Designing a minibinder against a winged helix-turn-helix regulator

Our target is a winged helix-turn-helix transcriptional regulator from an unclassified Sphingobium.

Here is its sequence: MRQVLFGVLSVVSANPGINQANVGRVLGIARPNMVALVTELTGHGWVERHADNVDRRAFALNLTAAGEQALTRALDLIKEHEEHMLRGLNASDRRTLIKLLARIETRADGT

And here is the minibinder we start from: DDEEDALKAMKTVARIGLRKKGAPKSEDELEEQVDEFVEFAIKFFKKHDDSDPPSLRAILFLAYILSSN

Modelled complex:
Amino acid sequence: MRQVLFGVLSVVSANPGINQANVGRVLGIARPNMVALVTELTGHGWVERHADNVDRRAFALNLTAAGEQALTRALDLIKEHEEHMLRGLNASDRRTLIKLLARIETRADGT
Amino acid sequence: DDEEDALKAMKTVARIGLRKKGAPKSEDELEEQVDEFVEFAIKFFKKHDDSDPPSLRAILFLAYILSSN
Repeated sequence: MRQVLFGVLSVVSANPGINQANVGRVLGIARPNMVALVTELTGHGWVERHADNVDRRAFALNLTAAGEQALTRALDLIKEHEEHMLRGLNASDRRTLIKLLARIETRADGT
Repeated sequence: DDEEDALKAMKTVARIGLRKKGAPKSEDELEEQVDEFVEFAIKFFKKHDDSDPPSLRAILFLAYILSSN
């Protein structure tokens, strides 16, 4: 499963019925690329589309049973990889890394 | 507070990743997008890993998702 497809499945799983535009907004994916990704996902039988209540051209998205299974398998592999990546860091190291990340200033207004 | 630090770290990683993907039109739009992304991540982990509030694994998950083309 490609990384970007995993991202879309994850957002839809967490937000059943989310419209396609909002998936793209959450993931920072341009609208034409979202159209292609959703077409690919429906082609795999992982996502189903429904007409949006507000805009009949917009699509609300849900995972199929096969889509949920594909997501769960991918997530299990990612969890195993993360555990391997972090094996050299004890609990104190991991806590320190999080604190250092939290201190990095990335907001323009300094808040 | 470990939970507060984890939330800040999630927002930091999300902000970096979302800027890189083609920035929103304003900083206010970026912050809304960051909040939406972090909200998604919290909902996702609650659904798929009930035992784990924001953690280093959650931060790696965000980085993984946002690093795709």

All structures and binding effects here are model predictions, so experiments might tell a different story.

We begin with two binder substitutions, Thr12→Val and Ser68→Ala, which together are predicted to be helpful. In the first helix, valine stays against target Ile104 and also reaches Ala102. Near the binder's tail, alanine lies against target Gln3 and Val4, as serine did. Each change removes a hydroxyl beside a nonpolar side chain, which may suit those surfaces, though we cannot divide the credit. Both carry forward into the baseline, our best design so far.

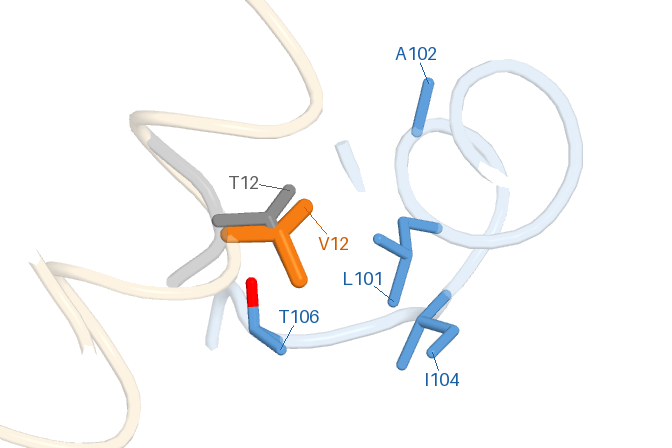
Thr12→Val, with the old side chain in gray, the new one in orange, and target Leu101, Ala102, Ile104 and Thr106 in blue. Here and below, any dashes link polar atoms that lie close in one sampled model; a bond that most other predictions lack is treated as absent in the text.

Next come Phe40→Val and Ser67→Lys, and this variant is predicted to be harmful. From the second helix, phenylalanine spans target Ser10, Val11, Ala14 and Val26, whereas valine reaches only Val11. In the third helix, lysine gives up serine's hydrogen bond to target Gln3. Either loss could matter, and we keep the baseline.

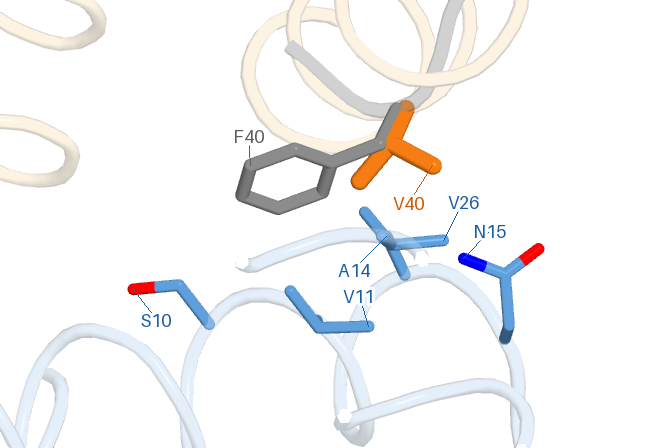
Phe40→Val beside target Ser10, Val11, Ala14 and Val26.

Pairing Lys21→Ala with Arg57→Lys is also predicted to be harmful. The loop alanine still meets target Gly28. In the third helix, lysine preserves the positive charge, but its salt bridge goes to target Glu83 instead of Glu82, and contact with target Lys79 disappears. Keeping a charge need not mean keeping its partner.

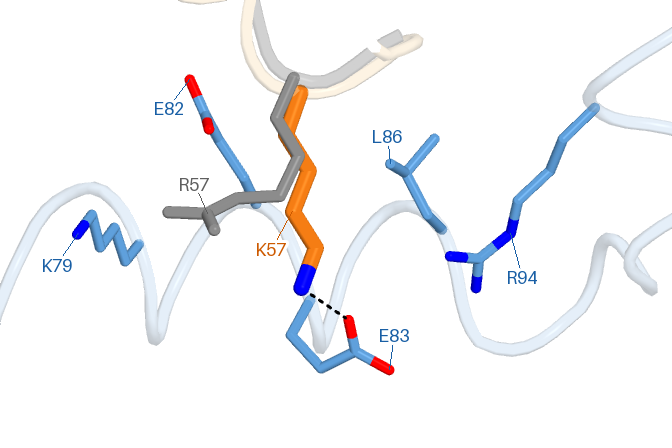
Arg57→Lys near target Lys79, Glu82 and Glu83.

With Phe37→Leu and Ala68→Ser, the prediction is a harmless change. Leucine, in the second helix, holds on to target Val26 but loses Leu27, while serine retains target Gln3 but loses Val4. A smaller hydrophobic residue seems adequate at binder position 37, but with no gain, the baseline stands.

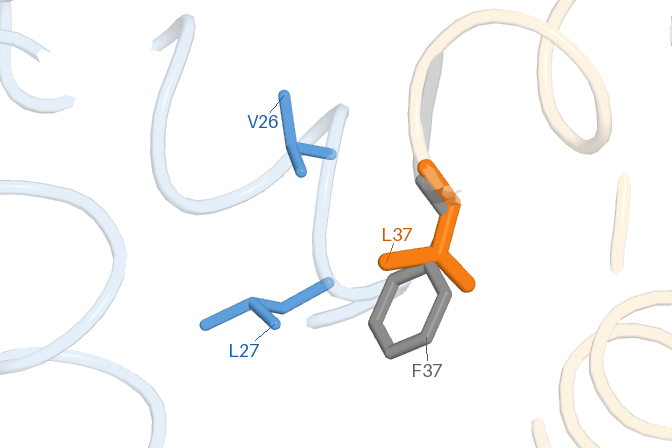
Phe37→Leu beside target Val26 and Leu27.

Now take Glu36→Val with Ala68→Asn, a combination predicted to be harmful. In the second helix, a salt bridge to target Arg25 gives way to nonpolar contact with Val26. The larger, polar asparagine hardly engages target Gln3 and leaves Val4. Binder His48 also loses a backbone hydrogen bond to target Lys79, so we have several possible causes.

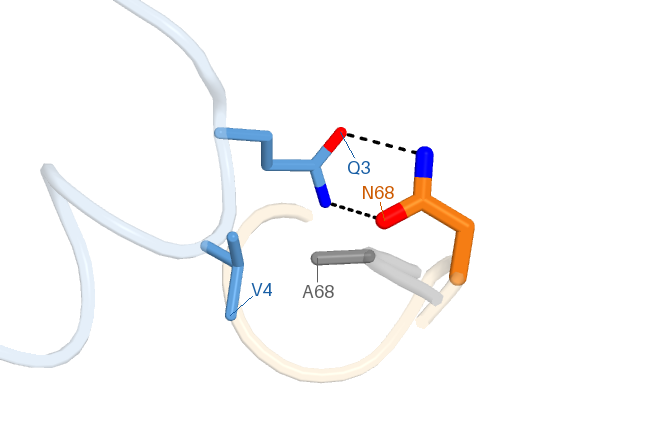
Ala68→Asn beside target Gln3 and Val4.

Glu27→Met and Leu56→Ala together are predicted to be very harmful. This variant cannot be placed reliably on the target, so we can reason only from the old contacts. Binder Glu27, in the second helix, rests against target Ala108. Binder Leu56, in the third, nestles among target Leu86, Arg94, Leu97 and Ile98, and alanine would plausibly leave that largely hydrophobic site underfilled.

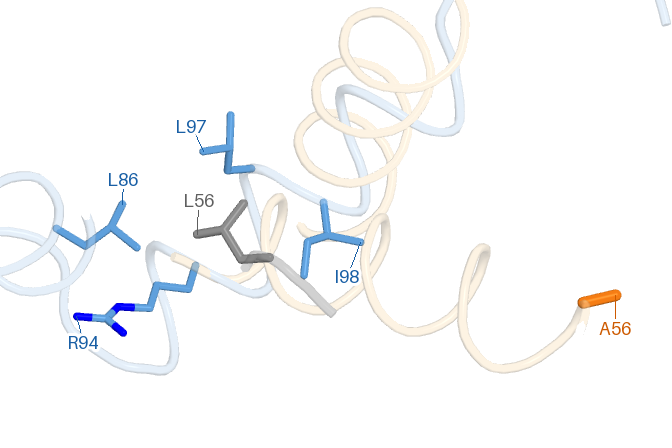
Leu56→Ala, superimposed on the earlier design's pose, with target Leu86, Arg94, Leu97 and Ile98.

We turn to Leu60→Met and Ser67→Gly, both in the third helix, and the pair is predicted to be helpful. Leucine touches target Glu82 and Leu86, while the flexible methionine meets target Met85 and Leu86, perhaps a better hydrophobic match. Binder Phe61 also gains contact with target Leu75. Glycine forfeits the hydrogen bond to target Gln3, a loss the pair evidently absorbs. Both substitutions join the baseline.

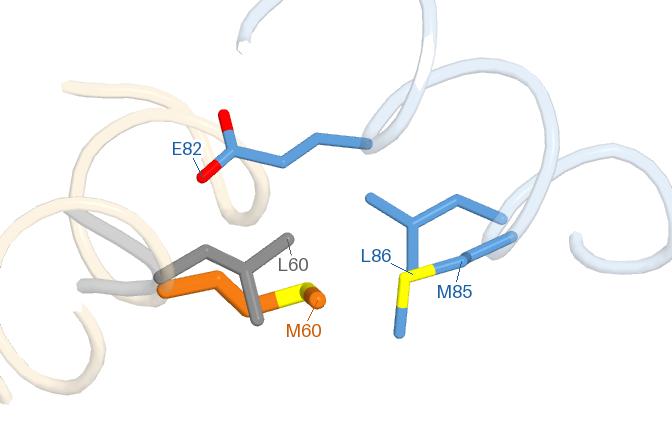
Leu60→Met beside target Glu82, Met85 and Leu86.

For Glu27→Arg with Leu56→Met, the predicted effect is strongly harmful. Arginine trades contact with target Ala108 for a salt bridge to Asp109. Methionine keeps target Leu86, Leu97 and Ile98 but loses Arg94. Leucine's branched shape may fit that site better, although such modest contact changes do not explain so large a setback.

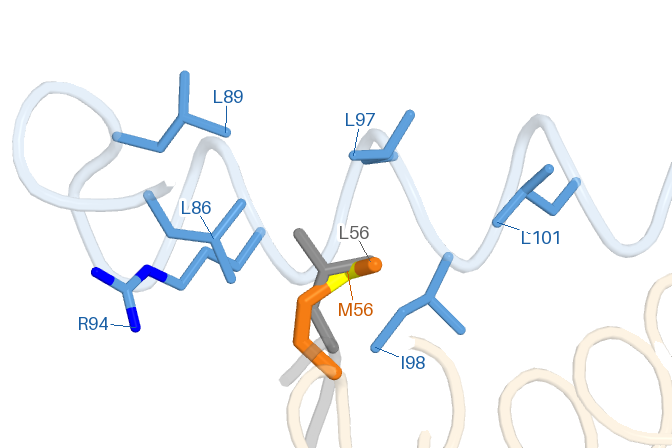
Leu56→Met among target Leu86, Arg94, Leu97 and Ile98.

A variant carrying Asp5→Ala and Ala68→Leu is predicted to be harmful. In the first helix, aspartate lies against target Lys99, where its negative charge is a natural fit, and alanine only grazes that area. At the tail, leucine finds no lasting contact to replace alanine's with target Gln3 and Val4, perhaps because it is too bulky. Binder Arg57 also loses its salt bridge to target Glu82.

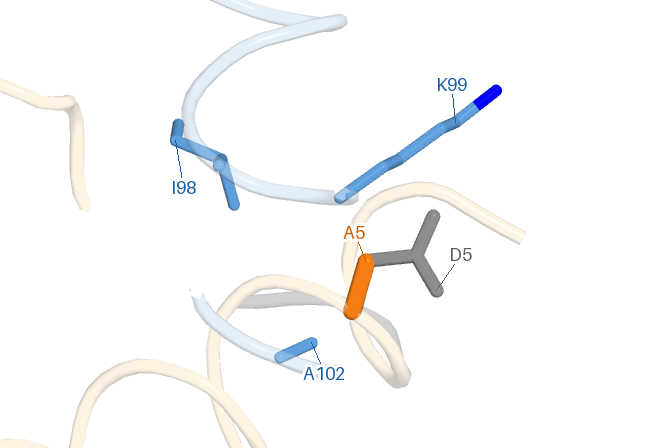
Asp5→Ala near target Ile98, Lys99 and Ala102.

What about Met60→Leu with Ile65→Val? This is predicted to be harmful. The restored leucine shifts from target Met85 back to Glu82, and binder Phe61 lets go of target Leu75. Further along the third helix, valine still meets target Phe6 and even adds Gly7. The reversal at binder position 60 is a plausible cause, but the shorter valine may share the blame.

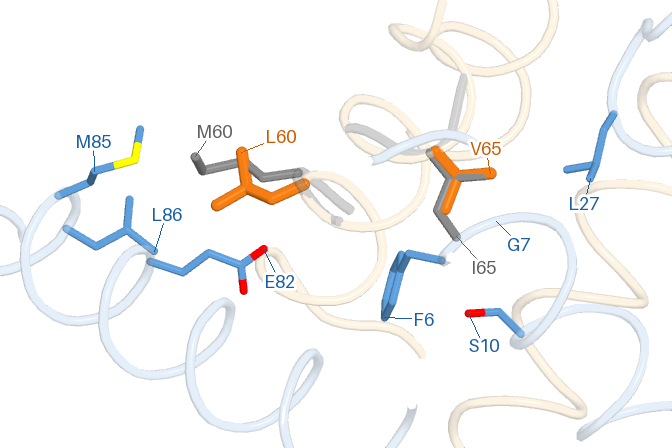
Ile65→Val and Met60→Leu with target Phe6, Gly7, Glu82, Met85 and Leu86.

Combining Asp5→Ile with Phe61→Tyr is predicted to be very harmful. Isoleucine keeps target Lys99 and adds Ile98. Tyrosine stays on target Phe6 but exchanges Leu75 for a hydrogen bond to Ser10, while binder Arg57 loses its salt bridge to target Glu82. Burying a hydroxyl may cost more than the new bond repays, or the missing aspartate may matter.

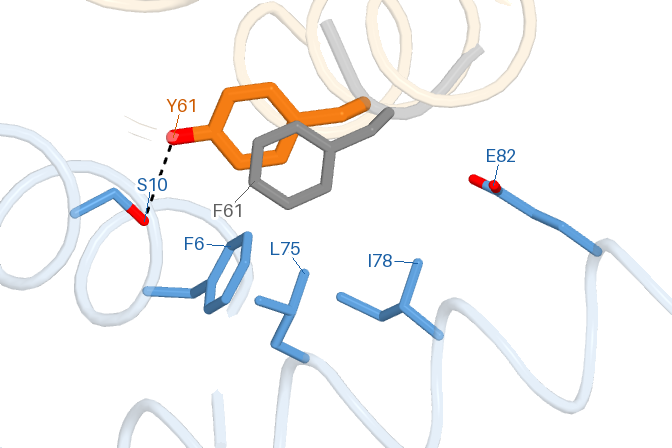
Phe61→Tyr among target Phe6, Ser10, Leu75 and Ile78.

Ala6→Pro and Phe37→Gln give another variant predicted to be severely harmful. Proline makes fuller contact with target Ile98, and glutamine stays against target Val26 while hydrogen bonding to its backbone. These gains do not account for the result. Proline may disturb the first helix, and glutamine puts a polar group where a hydrophobic ring sat.

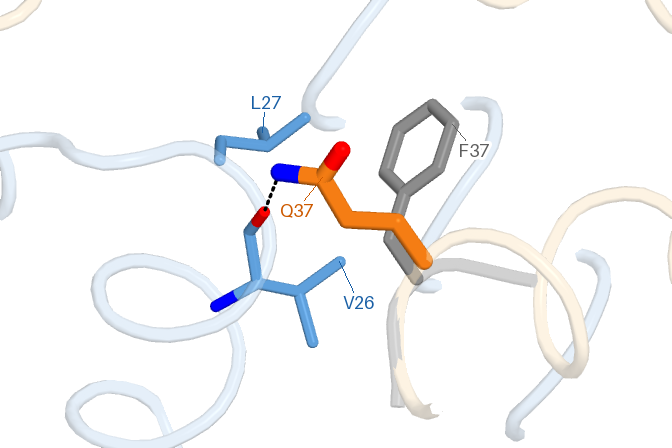
Phe37→Gln beside target Val26 and Leu27.

When we make Leu18→Pro and Lys21→Leu, the change is predicted to be very harmful. The loop leucine keeps target Gly28 and adds Ile29, while proline loses an already faint contact around target Val26. Lacking a backbone amide hydrogen, proline could distort the first helix. That would fit the losses elsewhere, including binder Gln33's hydrogen bond to target Arg25 and binder Leu56's contact with target Leu97.

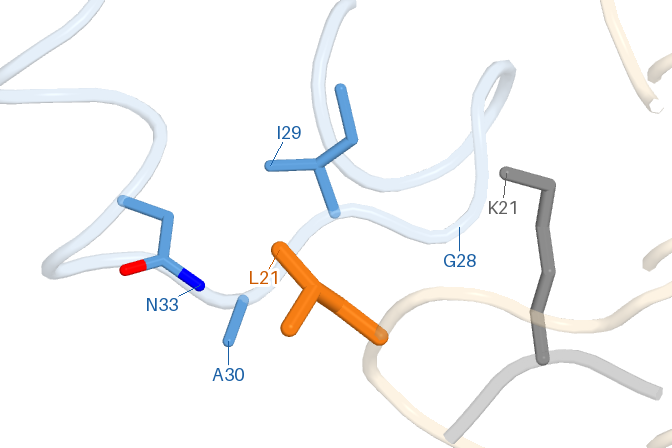
Lys21→Leu, with the old binder superimposed on the new pose, near target Gly28, Ile29, Ala30 and Asn33.

Consider now Glu36→Met with Gly67→Ser, which is predicted to be helpful. Methionine surrenders the salt bridge to target Arg25 but lies along both that residue and Val26, whereas the earlier valine reached only target Val26. Serine restores the hydrogen bond to target Gln3 and generally suits a helix better than glycine. Either could supply the gain, and we carry both forward.

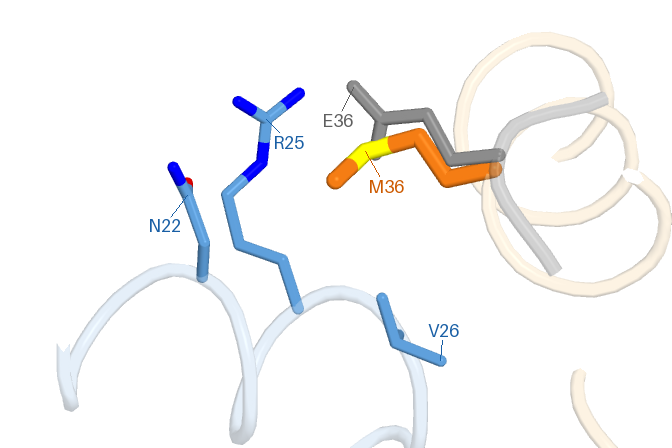
Glu36→Met beside target Asn22, Arg25 and Val26.

On this baseline, Gln33→Met with Ile65→Val is predicted to be harmful. In the second helix, methionine cannot reproduce glutamine's hydrogen bond to the backbone of target Arg25, and it only skims the surface. Valine keeps target Phe6 but this time loses Gly7. Both variants with binder Val65 have fared worse, which casts suspicion on the shorter side chain.

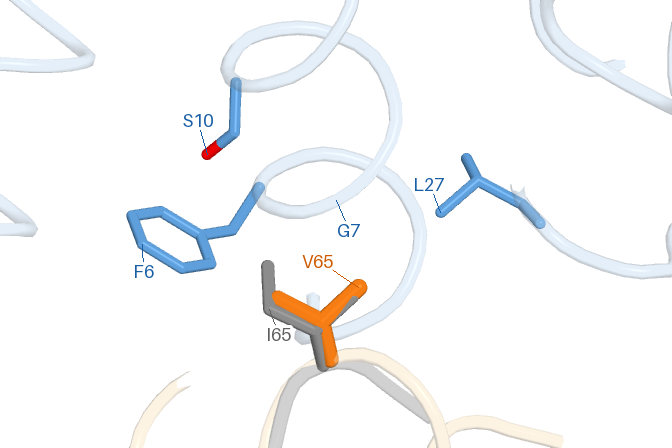
Ile65→Val near target Phe6, Gly7, Ser10 and Leu27.

Gln33→Met appears again, now with Ala68→Gly, and the pair is predicted to be harmless. Methionine leans on target Arg25 without the hydrogen bond, and glycine only brushes target Gln3 and Val4. New contacts, such as binder Leu66 with target Leu27, may compensate. This points further toward valine as the previous variant's problem, though the baseline stays put.

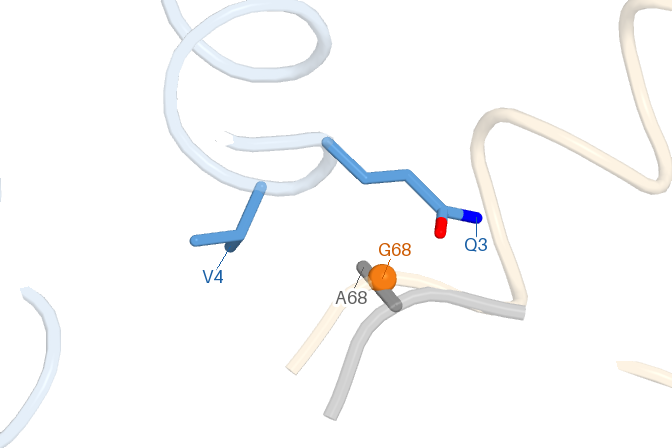
Ala68→Gly beside target Gln3 and Val4.

Enlarging two rings in the second helix, through Phe44→Trp and His48→Tyr, is predicted to be harmful. Tryptophan keeps target Ser10, Ala14 and Leu75 and adds Leu71, while tyrosine preserves the contacts with target Ser13, Leu75 and Lys79. The cost may fall on their neighbors, since binder Lys47 fits less closely against target Ser13 and binder Asp50 loses its salt bridge to target Lys79.

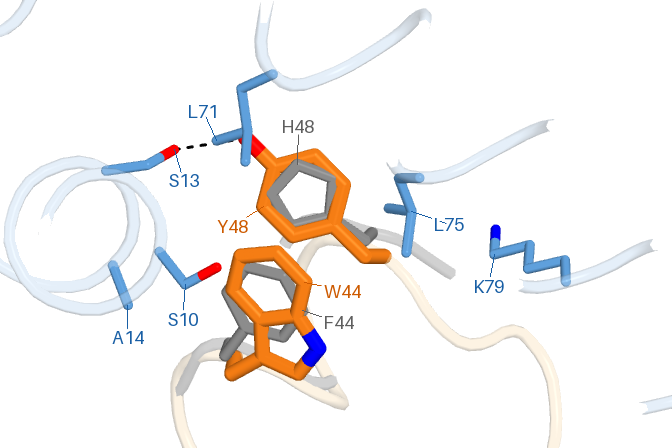
Phe44→Trp and His48→Tyr with target Ser10, Ser13, Ala14, Leu71, Leu75 and Lys79.

For Asp2→Glu and Tyr64→Phe, the predicted effect is harmless, leaving the baseline unchanged. Near the binder's start, glutamate maintains the salt bridge to target Arg95. In the third helix, phenylalanine keeps tyrosine's contacts with target Gln3, Phe6 and Ile78, including the backbone hydrogen bond to Gln3. The tyrosine hydroxyl therefore looks dispensable.

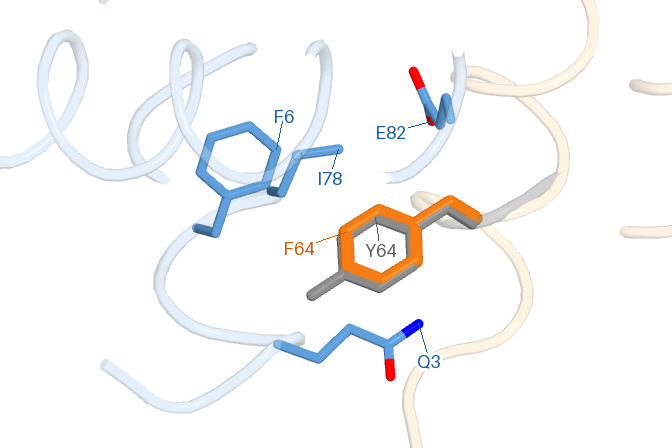
Tyr64→Phe among target Gln3, Phe6, Ile78 and Glu82.

Tyr64→Ile together with Ala68→Gly is predicted to be harmful. Isoleucine touches target Gln3 and Glu82 but loses Phe6, Ile78 and the backbone hydrogen bond, while glycine scarcely reaches target Gln3. Because that glycine was tolerated in an earlier pairing, the missing aromatic ring is the likelier cause.

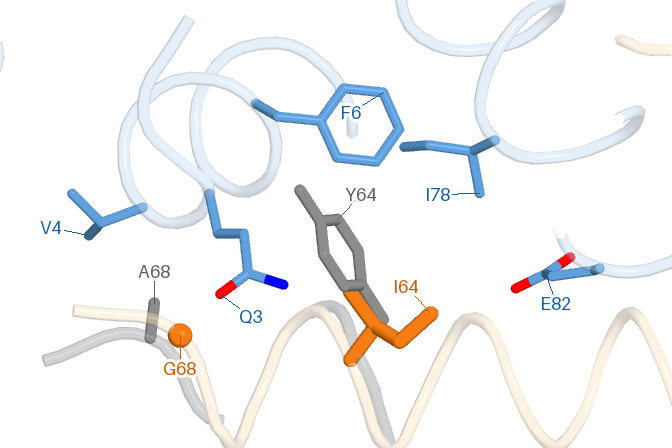
Tyr64→Ile and Ala68→Gly with target Gln3, Val4, Phe6, Ile78 and Glu82.

Our best design thus carries Thr12→Val, Glu36→Met, Leu60→Met and Ser68→Ala, with binder position 67 back at its original serine. It is predicted to be far better than the start, and its interface is modelled with confidence.

Here is its sequence: DDEEDALKAMKVVARIGLRKKGAPKSEDELEEQVDMFVEFAIKFFKKHDDSDPPSLRAIMFLAYILSAN

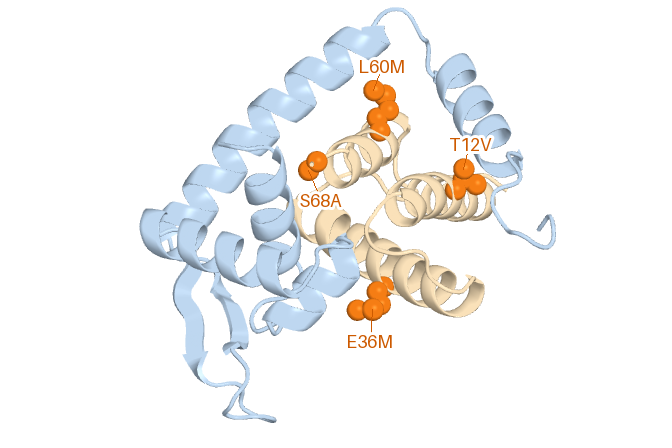
The whole final complex, with the target in pale blue, the binder in pale orange, and side chains that differ from the start as orange spheres.

So what does this target want? Our substitutions came in pairs, so preferences at single positions remain inferences. The predictions favor a hydrophobic face on the binder's third helix: Leu56 against target Leu86, Leu97 and Ile98, Met60 beside target Leu86, and binder Phe61, Ile65 and either tyrosine or phenylalanine at 64 around target Phe6.

On the binder's second helix, they favor phenylalanines at 40 and 44 over target Ser10 and Ala14, with methionine at 36 and phenylalanine or leucine at 37 beside target Val26. Small nonpolar residues suit the edges, with binder Val12 on target Ile104 and binder Ala68 on target Val4. The favored polar residues include an acid at binder position 2 for target Arg95, binder Asp5 near target Lys99, and binder Arg57 for target Glu82.

The predictions argue against prolines in the binder's first helix, shrinking its positions 40, 56 or 65, enlarging its rings at 44, 48 or 61, and putting large side chains at 67 or 68. Replacing binder Glu27 is also suspect, though it only ever changed alongside Leu56. Above all, they favor side chains that fit while leaving neighboring interactions intact, since an added hydrogen bond or salt bridge is no guarantee of a better design.